Mutating a minibinder against a Streptomyces DUF5753 domain-containing protein

Target sequence: MFLDVAELEHHATFLREVVITHVPGLFQTPDYARAVFGYMGPELSLSELEPRVERRMRRKAALQGDGAAEYETVVHEFALRILVADRQVARAQPQEILRQIERGHTVRVIPIDVQGFAGASSAMMYVGGPLPRLDTVLRDSPHGTAFLDAESQLDRFRKLFRKVKKAALDPVPSRDLIHRIAKEL

Starting binder, 64 residues: MSEIREEMQEKMAKVYKQYMQEYPEEAENDDDDVDDEEEFFASFMQQLQEVYKEYKKRREEAEQ

In silico complex, binder last:
């Protein structure tokens, strides 16, 4: 049975995400997502690229409508500063994040110059639902996406998330930093 | 916008490209896999912090 990220997210009641190298997928614009997929796969044709972008955009439904999952994300400042596309695409992405903050989603930013940060080596998302025994952690790395559901792996994420939140700014200073970065772009 | 910002972005892209190219292969032992990735990540973060520190210094000097 093939597991689909969007299907897991659809049944979630809460999502907790940590991203380091790229903006959270749930907040990516289509142009940003296209640039990221193209950067990672130099041989992708347009016919291979566009379905991946569409699939990513469909994930946003998890944050919309009645019963939408509660989403909290911690984003490293590097993800906001890396230039994955031309300047217009790169500038539009922080503006989209600011719009999502205005809609009530929680975003915290880990500053590049934070002392002693030992965060996640890869992007991770905890997908939580009404039946905790079915909770899943998604881990993205250069080796691919892993689906982790052992209790020890879930506990490892919970501890990690508390640790990265301590390294991150509170939501208001995080929004201010995102705004400042957007003006620099 | 400024030459200084573009240099920072280019240096960060180089650090990231090297990080992706040199990312440890999956270890056959799960315990080794976690330690290798954390150490490699810490080195990557340190390099990014040095690039950012230089950028801030140069930006502040240019604003005088």
């Amino acid at each position: 049975m093939f597991l689909d990220v969007a299907e897991l997210e659809h049944h979630a009641t809460f999502l907790r995400e940590v991203v380091i190298t790229h903006v959270p997928g749930l907040f990516q614009t289509p142009d940003y997502a296209r640039a990221v997929f193209g950067y990672m796969g130099p041989e992708l044709s347009l016919s291979e690229l566009e379905p991946r972008v569409e699939r990513r955009m469909r994930r946003k439904a998890a944050l919309q409508g009645d019963g939408a999952a509660e989403y909290e994300t911690v984003v490293h400042e590097f993800a906001l500063r890396i230039l994955v596309a031309d300047r217009q695409v790169a500038r539009a992405q922080p503006q989209e994040i600011l719009r999502q903050i205005e809609r009530g989603h929680t975003v915290r930013v880990i500053p590049i110059d934070v002392q002693g940060f030992a965060g996640a080596s890869s992007a991770m998302m905890y997908v939580g639902g009404p039946l905790p025994r079915l909770d899943t952690v998604l881990r993205d790395s250069p080796h691919g996406t892993a689906f982790l559901d052992a209790e020890s792996q879930l506990d490892r994420f919970r501890k990690l998330f508390r640790k990265v939140k301590k390294a991150a700014l509170d939501p208001v200073p995080s929004r201010d930093l995102i705004h400042r970065i957007a003006k620099e772009l | 916008m400024s030459e200084i910002r573009e240099e920072m972005q280019e240096k960060m892209a180089k650090v990231y490209k090297q990080y992706m190219q040199e990312y440890p292969e999956e270890a056959e032992n799960d315990d080794d896999d976690v330690d290798d990735e954390e150490e490699f990540f810490a080195s990557f973060m340190q390099q990014l912090q040095e690039v950012y520190k230089e950028y801030k210094k140069r930006r502040e000097e240019a604003e005088q």

Every structure and every change in binding here comes from a computational model's assessment of predicted interfaces, not from measurement.

1. In which direction does mutating the binder's proline 24 to valine push predicted binding? Nowhere much, so the starting design remains the incumbent, the best so far. In the first helix, the backbone of Pro24 hydrogen-bonds to target His143, whereas Val24 finds no lasting partner. Binder Ala27 takes over that bond and meets target Pro142, perhaps offsetting what its neighbours lose on the same loop.

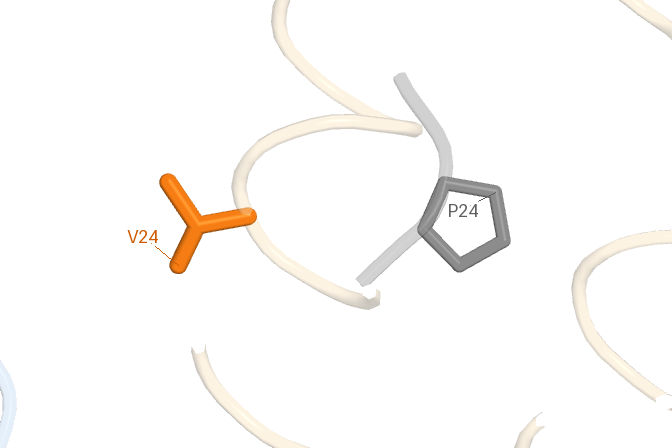
Proline 24 to valine, with the old binder overlaid on the new pose, the old side chain gray and the new one orange; target residues, blue in close-ups, are too distant to appear. Throughout, dashed lines are the polar contacts of just the one model drawn; the discussion ignores those that don't recur across predictions.

2. How do tyrosine 23 to tryptophan and phenylalanine 41 to leucine alter predicted recognition of the target? Recognition improves, and this variant becomes the incumbent. Trp23 keeps target Pro142 and His143, and its larger ring also reaches Ser141. In the second helix, Leu41 keeps target Ile20 and Ser121 but releases Phe117, Gly119 and Ala120. The binder shifts, and its Gln9 gains hydrogen bonds to target Arg87 and the Glu184 backbone, while its Tyr16 bonds to target His22. Better seating may explain the gain, though neither mutation is tested alone.

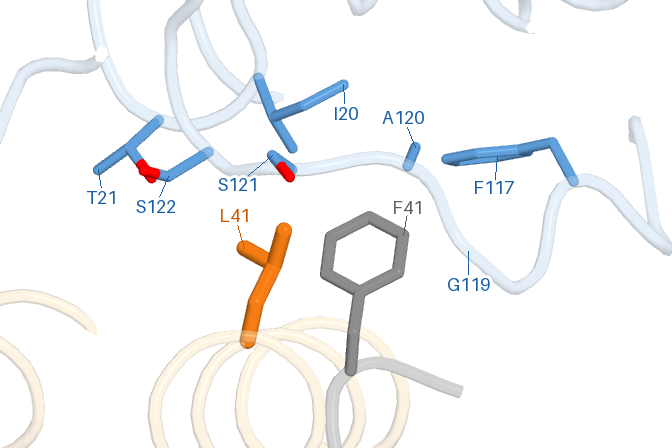
Phenylalanine 41 to leucine, with target Ile20, Phe117, Gly119, Ala120 and Ser121.

3. Do phenylalanine 44 to tyrosine, leucine 48 to tryptophan and glutamine 49 to arginine give better predicted affinity than the incumbent has? No, far poorer. Along the second helix, Tyr44 still touches target Thr21, Trp48 spreads from target Phe78 onto Arg81, Ile82 and Ile112, and Arg49 bonds to the target backbone at Ile112 and Val114. But the first helix loses its contacts with target Phe78 and Glu184. The added bulk may be levering it away.

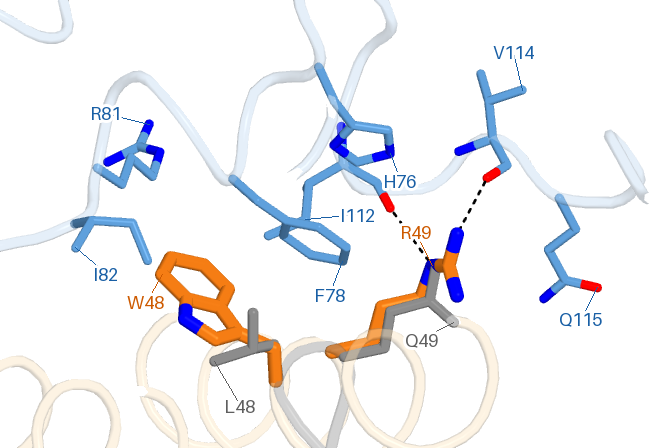
Leucine 48 to tryptophan and glutamine 49 to arginine, with target Phe78, Arg81, Ile82, Ile112 and Val114.

4. Suppose we change tyrosine 16 to histidine, glutamine 49 to leucine and tyrosine 52 to valine. What happens to predicted binding? It falls sharply. His16, midway along the first helix, keeps the hydrogen bond to target His22 but no longer reaches Thr21 or Val84. Leu49 trades target Phe78 for Gln115, and Val52 still touches target Ile112. Shrinking two aromatic side chains plausibly leaves the interface underfilled, but the three effects cannot be separated.

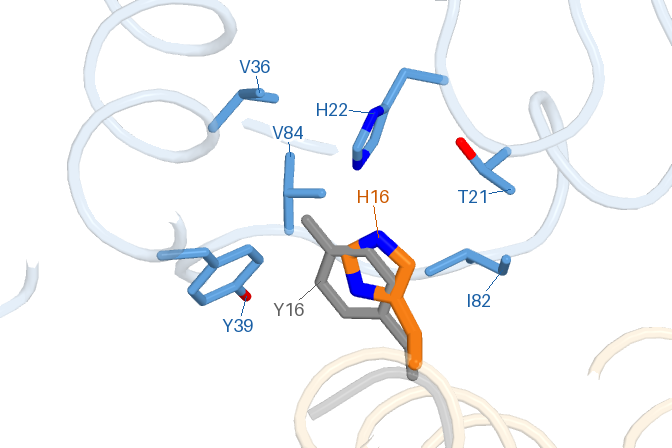
Tyrosine 16 to histidine, with target Thr21, His22, Tyr39, Ile82 and Val84.

5. What is the verdict on proline 24 to valine, now alongside Trp23 and Leu41? Favourable: predicted binding improves, and the variant becomes the incumbent. The backbone bond to target His143 goes again, but this time Val24 nestles against target Met40 and Pro42, nonpolar partners that suit it. Binder Met20 and Trp23 also reach Met40. The earlier shift in pose probably brought this patch within range, so a mutation's value can depend on its background.

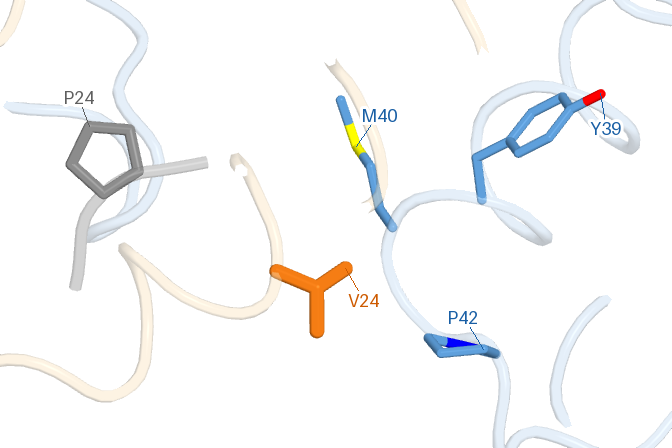
Proline 24 to valine, with the old binder overlaid on the new pose, beside target Tyr39, Met40 and Pro42.

6. Is the variant with glutamate 26 to isoleucine, aspartate 30 to serine and leucine 48 to tyrosine predicted to bind more tightly than the incumbent? No, less tightly. Ile26 keeps target Pro142, and loop position 30 has no regular partner either way. Tyr48 extends from target Phe78 to Ile82 and Ile112, while the first helix loses Phe78 and Glu184. The same losses accompanied Trp48, suggesting that a large ring here crowds the other helix.

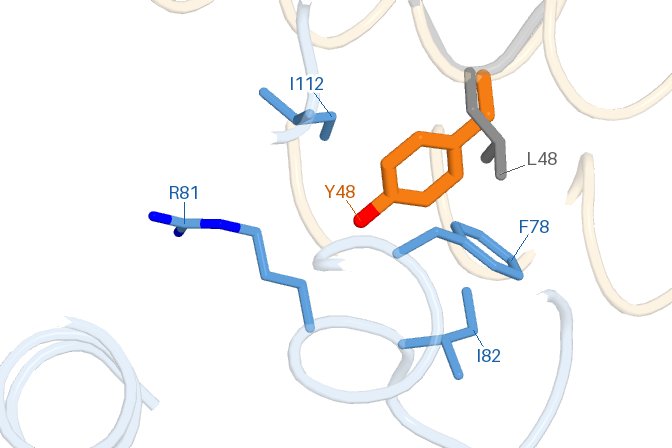
Leucine 48 to tyrosine, with target Phe78, Arg81, Ile82 and Ile112.

7. Which way does glutamate 10 to aspartate push predicted binding? It stays about level. Glu10 only grazes target Arg87, while Asp10 forms a salt bridge with it, and binder Trp23 slips off target Met40. Such a charge pair may earn little because both partners must give up favourable contacts with water.

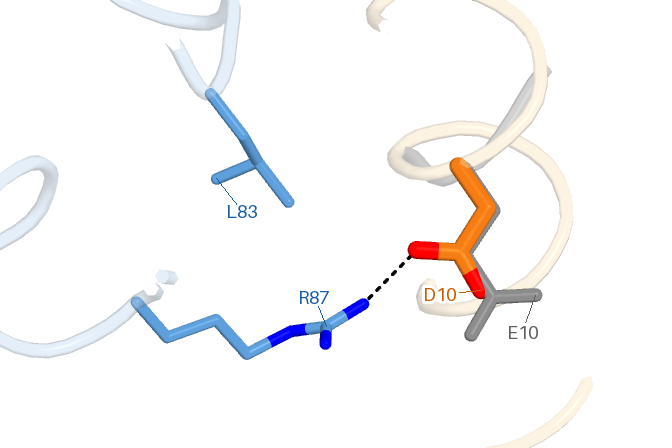
Glutamate 10 to aspartate, with target Leu83 and Arg87.

8. How do alanine 27 to glycine and glutamate 38 to asparagine affect predicted recognition? It is essentially unchanged. Gly27 lacks the methyl group that rested on target Pro142. In the second helix, neutral Asn38 gives up contact with target Gly119 and a salt bridge to Arg156, and merely brushes Ala120. Neither original side chain appears essential.

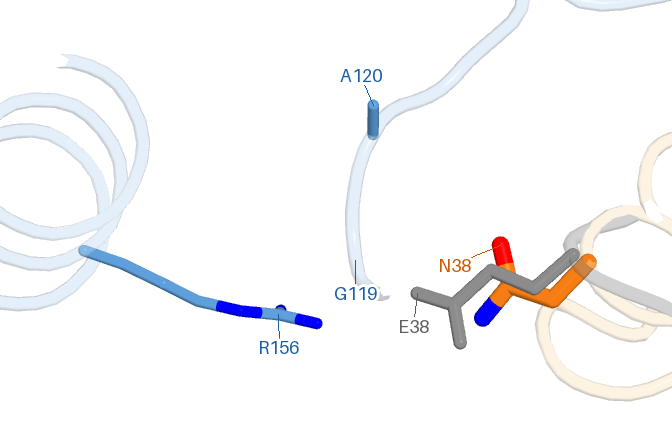
Glutamate 38 to asparagine, with target Gly119, Ala120 and Arg156.

9. Do glutamate 38 to tyrosine and glutamine 49 to histidine raise predicted affinity above the incumbent's? No, it is about equal. Tyr38 replaces the salt bridge to target Arg156 with a hydrogen bond. His49 stays on target Phe78 and lies against Ile112 instead of bonding to its backbone. These look like even exchanges.

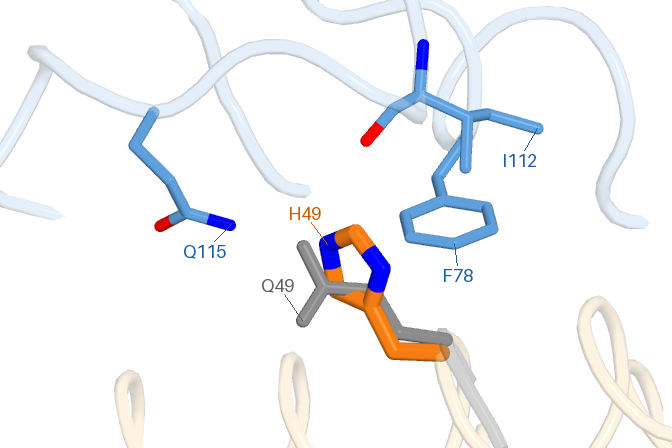
Glutamine 49 to histidine, with target Phe78, Ile112 and Gln115.

10. If we introduce asparagine 29 to alanine, what happens to predicted binding? It stays put. In the loop between the helices, the backbone of Asn29 hydrogen-bonds to target His143, which Ala29 only skims. With no other contacts changing, that bond seems to contribute little.

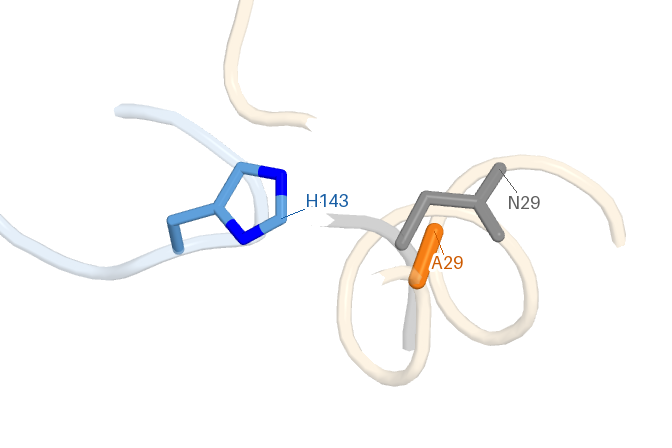
Asparagine 29 to alanine, with target His143.

11. What is the verdict on arginine 5 to glutamate, tyrosine 19 to asparagine and alanine 27 to proline? Unfavourable, with weaker predicted binding. Arg5 rested against target Glu184, so Glu5 puts like charges together, and binder Gln9 loses its bond to the Glu184 backbone. Asn19 drops target Thr21, and Pro27, a poor helix former, drops target Pro142. Any of the three could contribute.

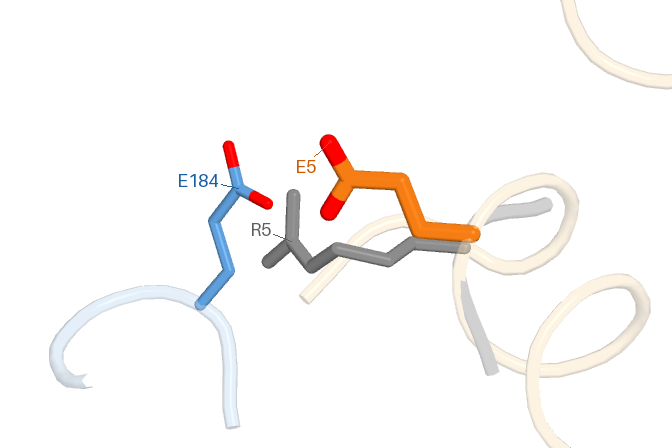
Arginine 5 to glutamate, with target Glu184.

12. Is a variant combining glutamate 10 to aspartate, glutamate 28 to aspartate and glutamate 38 to asparagine predicted to bind more tightly? No, about as tightly as the incumbent. Asp10 again gains the salt bridge to target Arg87, and Asn38 again loses the one to target Arg156. Position 28 has no persistent contact before or after. The earlier variants suggest two small effects rather than large ones cancelling.

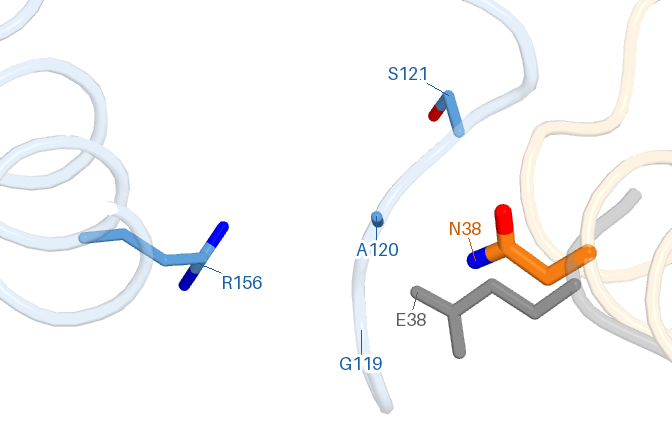
Glutamate 38 to asparagine, with target Gly119, Ala120, Ser121 and Arg156.

13. In which direction do valine 34 to alanine and glutamate 38 to leucine move predicted binding? Neither, to any real extent. At the start of the second helix, Val34 only grazed target Arg139 and Arg156, so Ala34 has little to lose. Leu38 forfeits the Arg156 salt bridge and sits loosely by target Ala120 and Ser121. Position 38 has now tolerated polar, aromatic and aliphatic replacements.

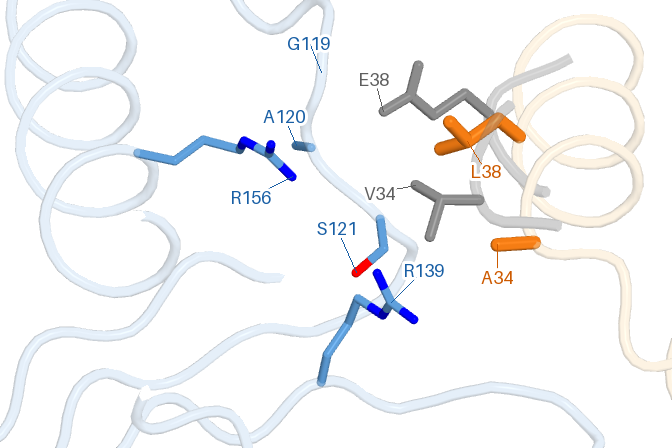
Valine 34 to alanine and glutamate 38 to leucine, with target Ala120, Ser121, Arg139 and Arg156.

14. How do glutamate 6 to aspartate and methionine 12 to tryptophan alter predicted recognition? It worsens. Asp6 turns a glancing contact with target Arg87 into a salt bridge, and Trp12 reaches beyond target Phe78 to Arg81 and Ile112. However, binder Gln9 loses target Leu83 and its hydrogen bonds to Arg87 and Glu184. The rigid ring may displace this end of the helix, or Asp6 may compete for Arg87.

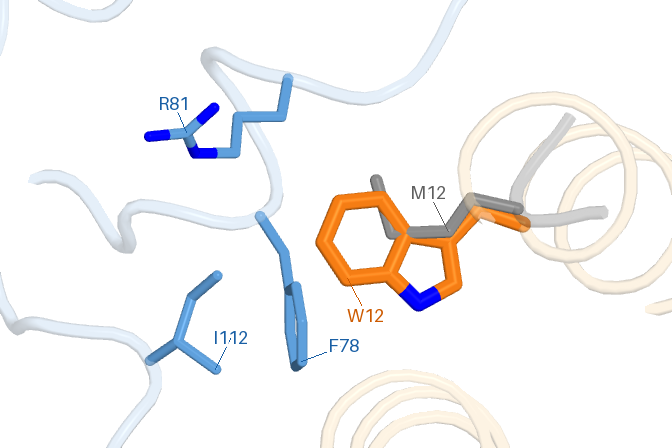
Methionine 12 to tryptophan, with target Phe78, Arg81 and Ile112.

15. Do glutamate 26 to isoleucine and aspartate 32 to glycine improve on the incumbent's predicted affinity? No, it is much the same. Ile26 touches target His143 as well as Pro142. In the loop, Asp32 leaned on His143, while Gly32 bonds to it through the backbone as binder Asn29 lets go. His143 seems to change partners at little cost or benefit.

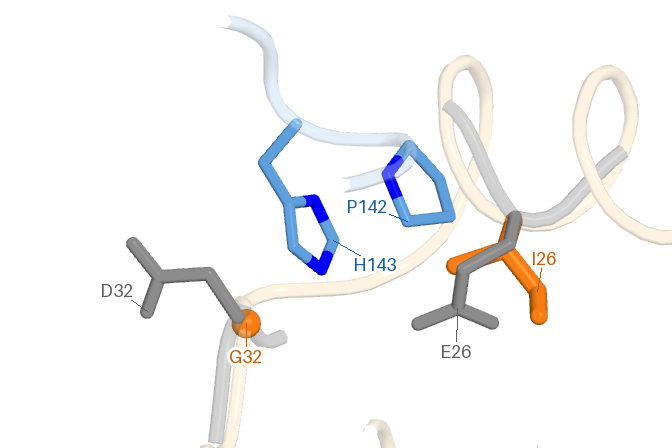
Glutamate 26 to isoleucine and aspartate 32 to glycine, with target Pro142 and His143.

16. Suppose we change glutamate 26 to isoleucine, valine 34 to glutamate and tyrosine 52 to tryptophan. What happens to predicted binding? It increases, making this variant the incumbent. Ile26 stays on target Pro142. Glu34 reaches what valine only grazed, lying along target Arg139 and taking over the Arg156 salt bridge from binder Glu38. Trp52 keeps target Phe78 and Ile112 and adds Arg81, whose positive charge suits a broad aromatic face. Since Ile26 appeared earlier without a gain, the other two are likelier contributors, though neither is isolated.

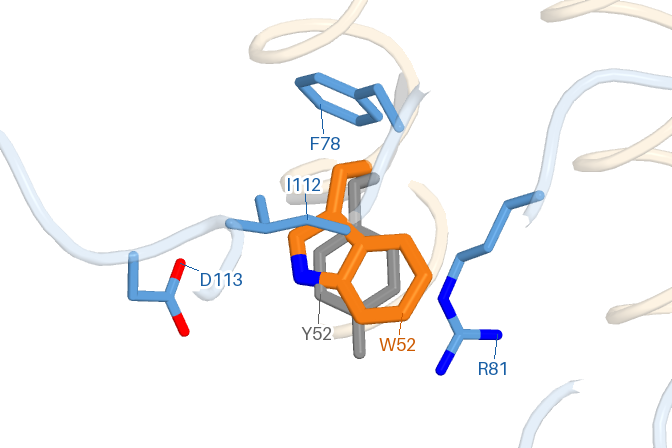
Tyrosine 52 to tryptophan, with target Phe78, Arg81, Ile112 and Asp113.

17. What is the verdict on tyrosine 16 to isoleucine and leucine 48 to phenylalanine? Strongly unfavourable, with much weaker predicted binding. Ile16 cannot make the hydrogen bond to target His22, and it loses Tyr39 and Val84. Phe48 touches only target Phe78, as leucine did, and binder Gln9 again loses the target's Glu184 backbone. Both a smaller residue at 16 and a ring at 48 have appeared in weaker variants before, so both are suspect.

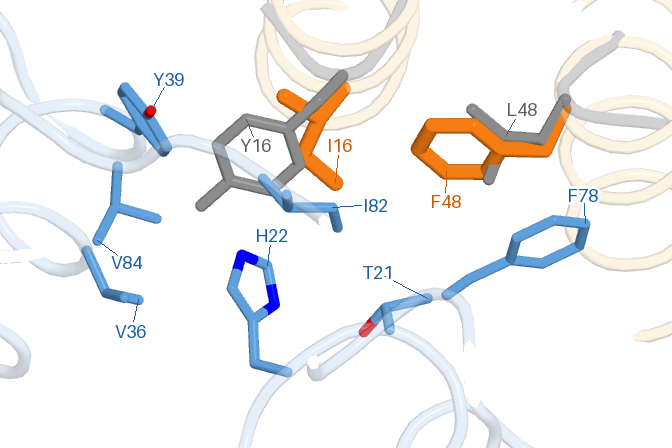
Tyrosine 16 to isoleucine and leucine 48 to phenylalanine, with target His22, Tyr39, Phe78, Ile82 and Val84.

18. Is the variant with alanine 27 to threonine, glutamate 34 to methionine and leucine 41 to arginine predicted to bind more tightly than the incumbent? No, far less tightly. Thr27 keeps target Pro142, and Met34 keeps target Arg139 but cannot form the Arg156 salt bridge. Arg41 leaves target Ile20 for Ala120, bringing a charge into a site that held nonpolar side chains. Binder Gln9 also loses its hydrogen bonds. Earlier designs managed with an uncharged residue at 34, so Arg41 is a plausible cause, though an unproven one.

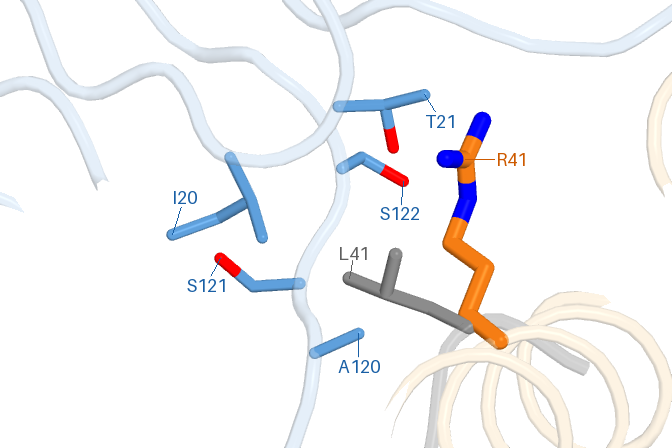
Leucine 41 to arginine, with target Ile20, Ala120 and Ser121.

The best design overall is variant 16, predicted to bind far better than the start. It carries Trp23 and Leu41 from variant 2, Val24 from variant 5, and its own Ile26, Glu34 and Trp52.

Final binder: MSEIREEMQEKMAKVYKQYMQEWVEIAENDDDDEDDEEEFLASFMQQLQEVWKEYKKRREEAEQ

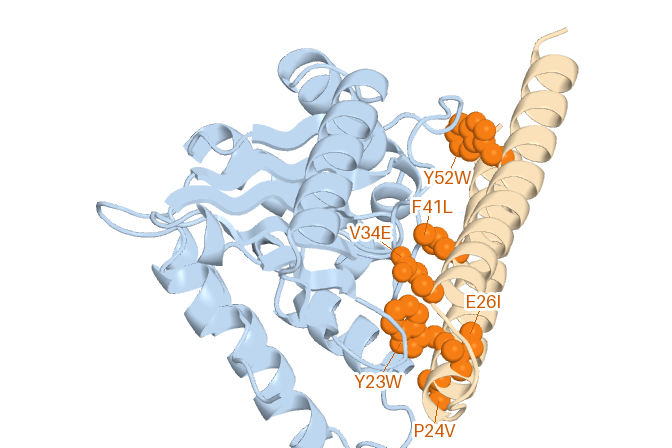
The final complex, with the target pale blue, the binder pale orange and the side chains that differ from the start shown as orange spheres.

The predictions favor a largely nonpolar interface held in place by selected polar contacts. On the binder's first helix, that means Tyr16 against target His22, Tyr39, Ile82 and Val84, with Met20, Trp23 and Val24 around target Met40 and Trp23 also on Pro142. Gln9 is worth protecting, since every variant that loses its bond to the target's Glu184 backbone fares worse. On the second helix, they favor leucine at 41 against target Ile20, an acid at 34 near target Arg139 and Arg156, and tryptophan at 52 over target Phe78, Arg81 and Ile112. Beside Phe78, the slimmer Met12 and Leu48 appear to fit best.

The changes to avoid, all inferred from variants with several mutations, are large rings at 12 or 48, smaller residues at 16, an acid at 5 facing target Glu184, and arginine at 41. Positions 10, 28, 29, 32 and 38 tolerate the replacements tried, and extra salt bridges to target Arg87 bring no predicted gain.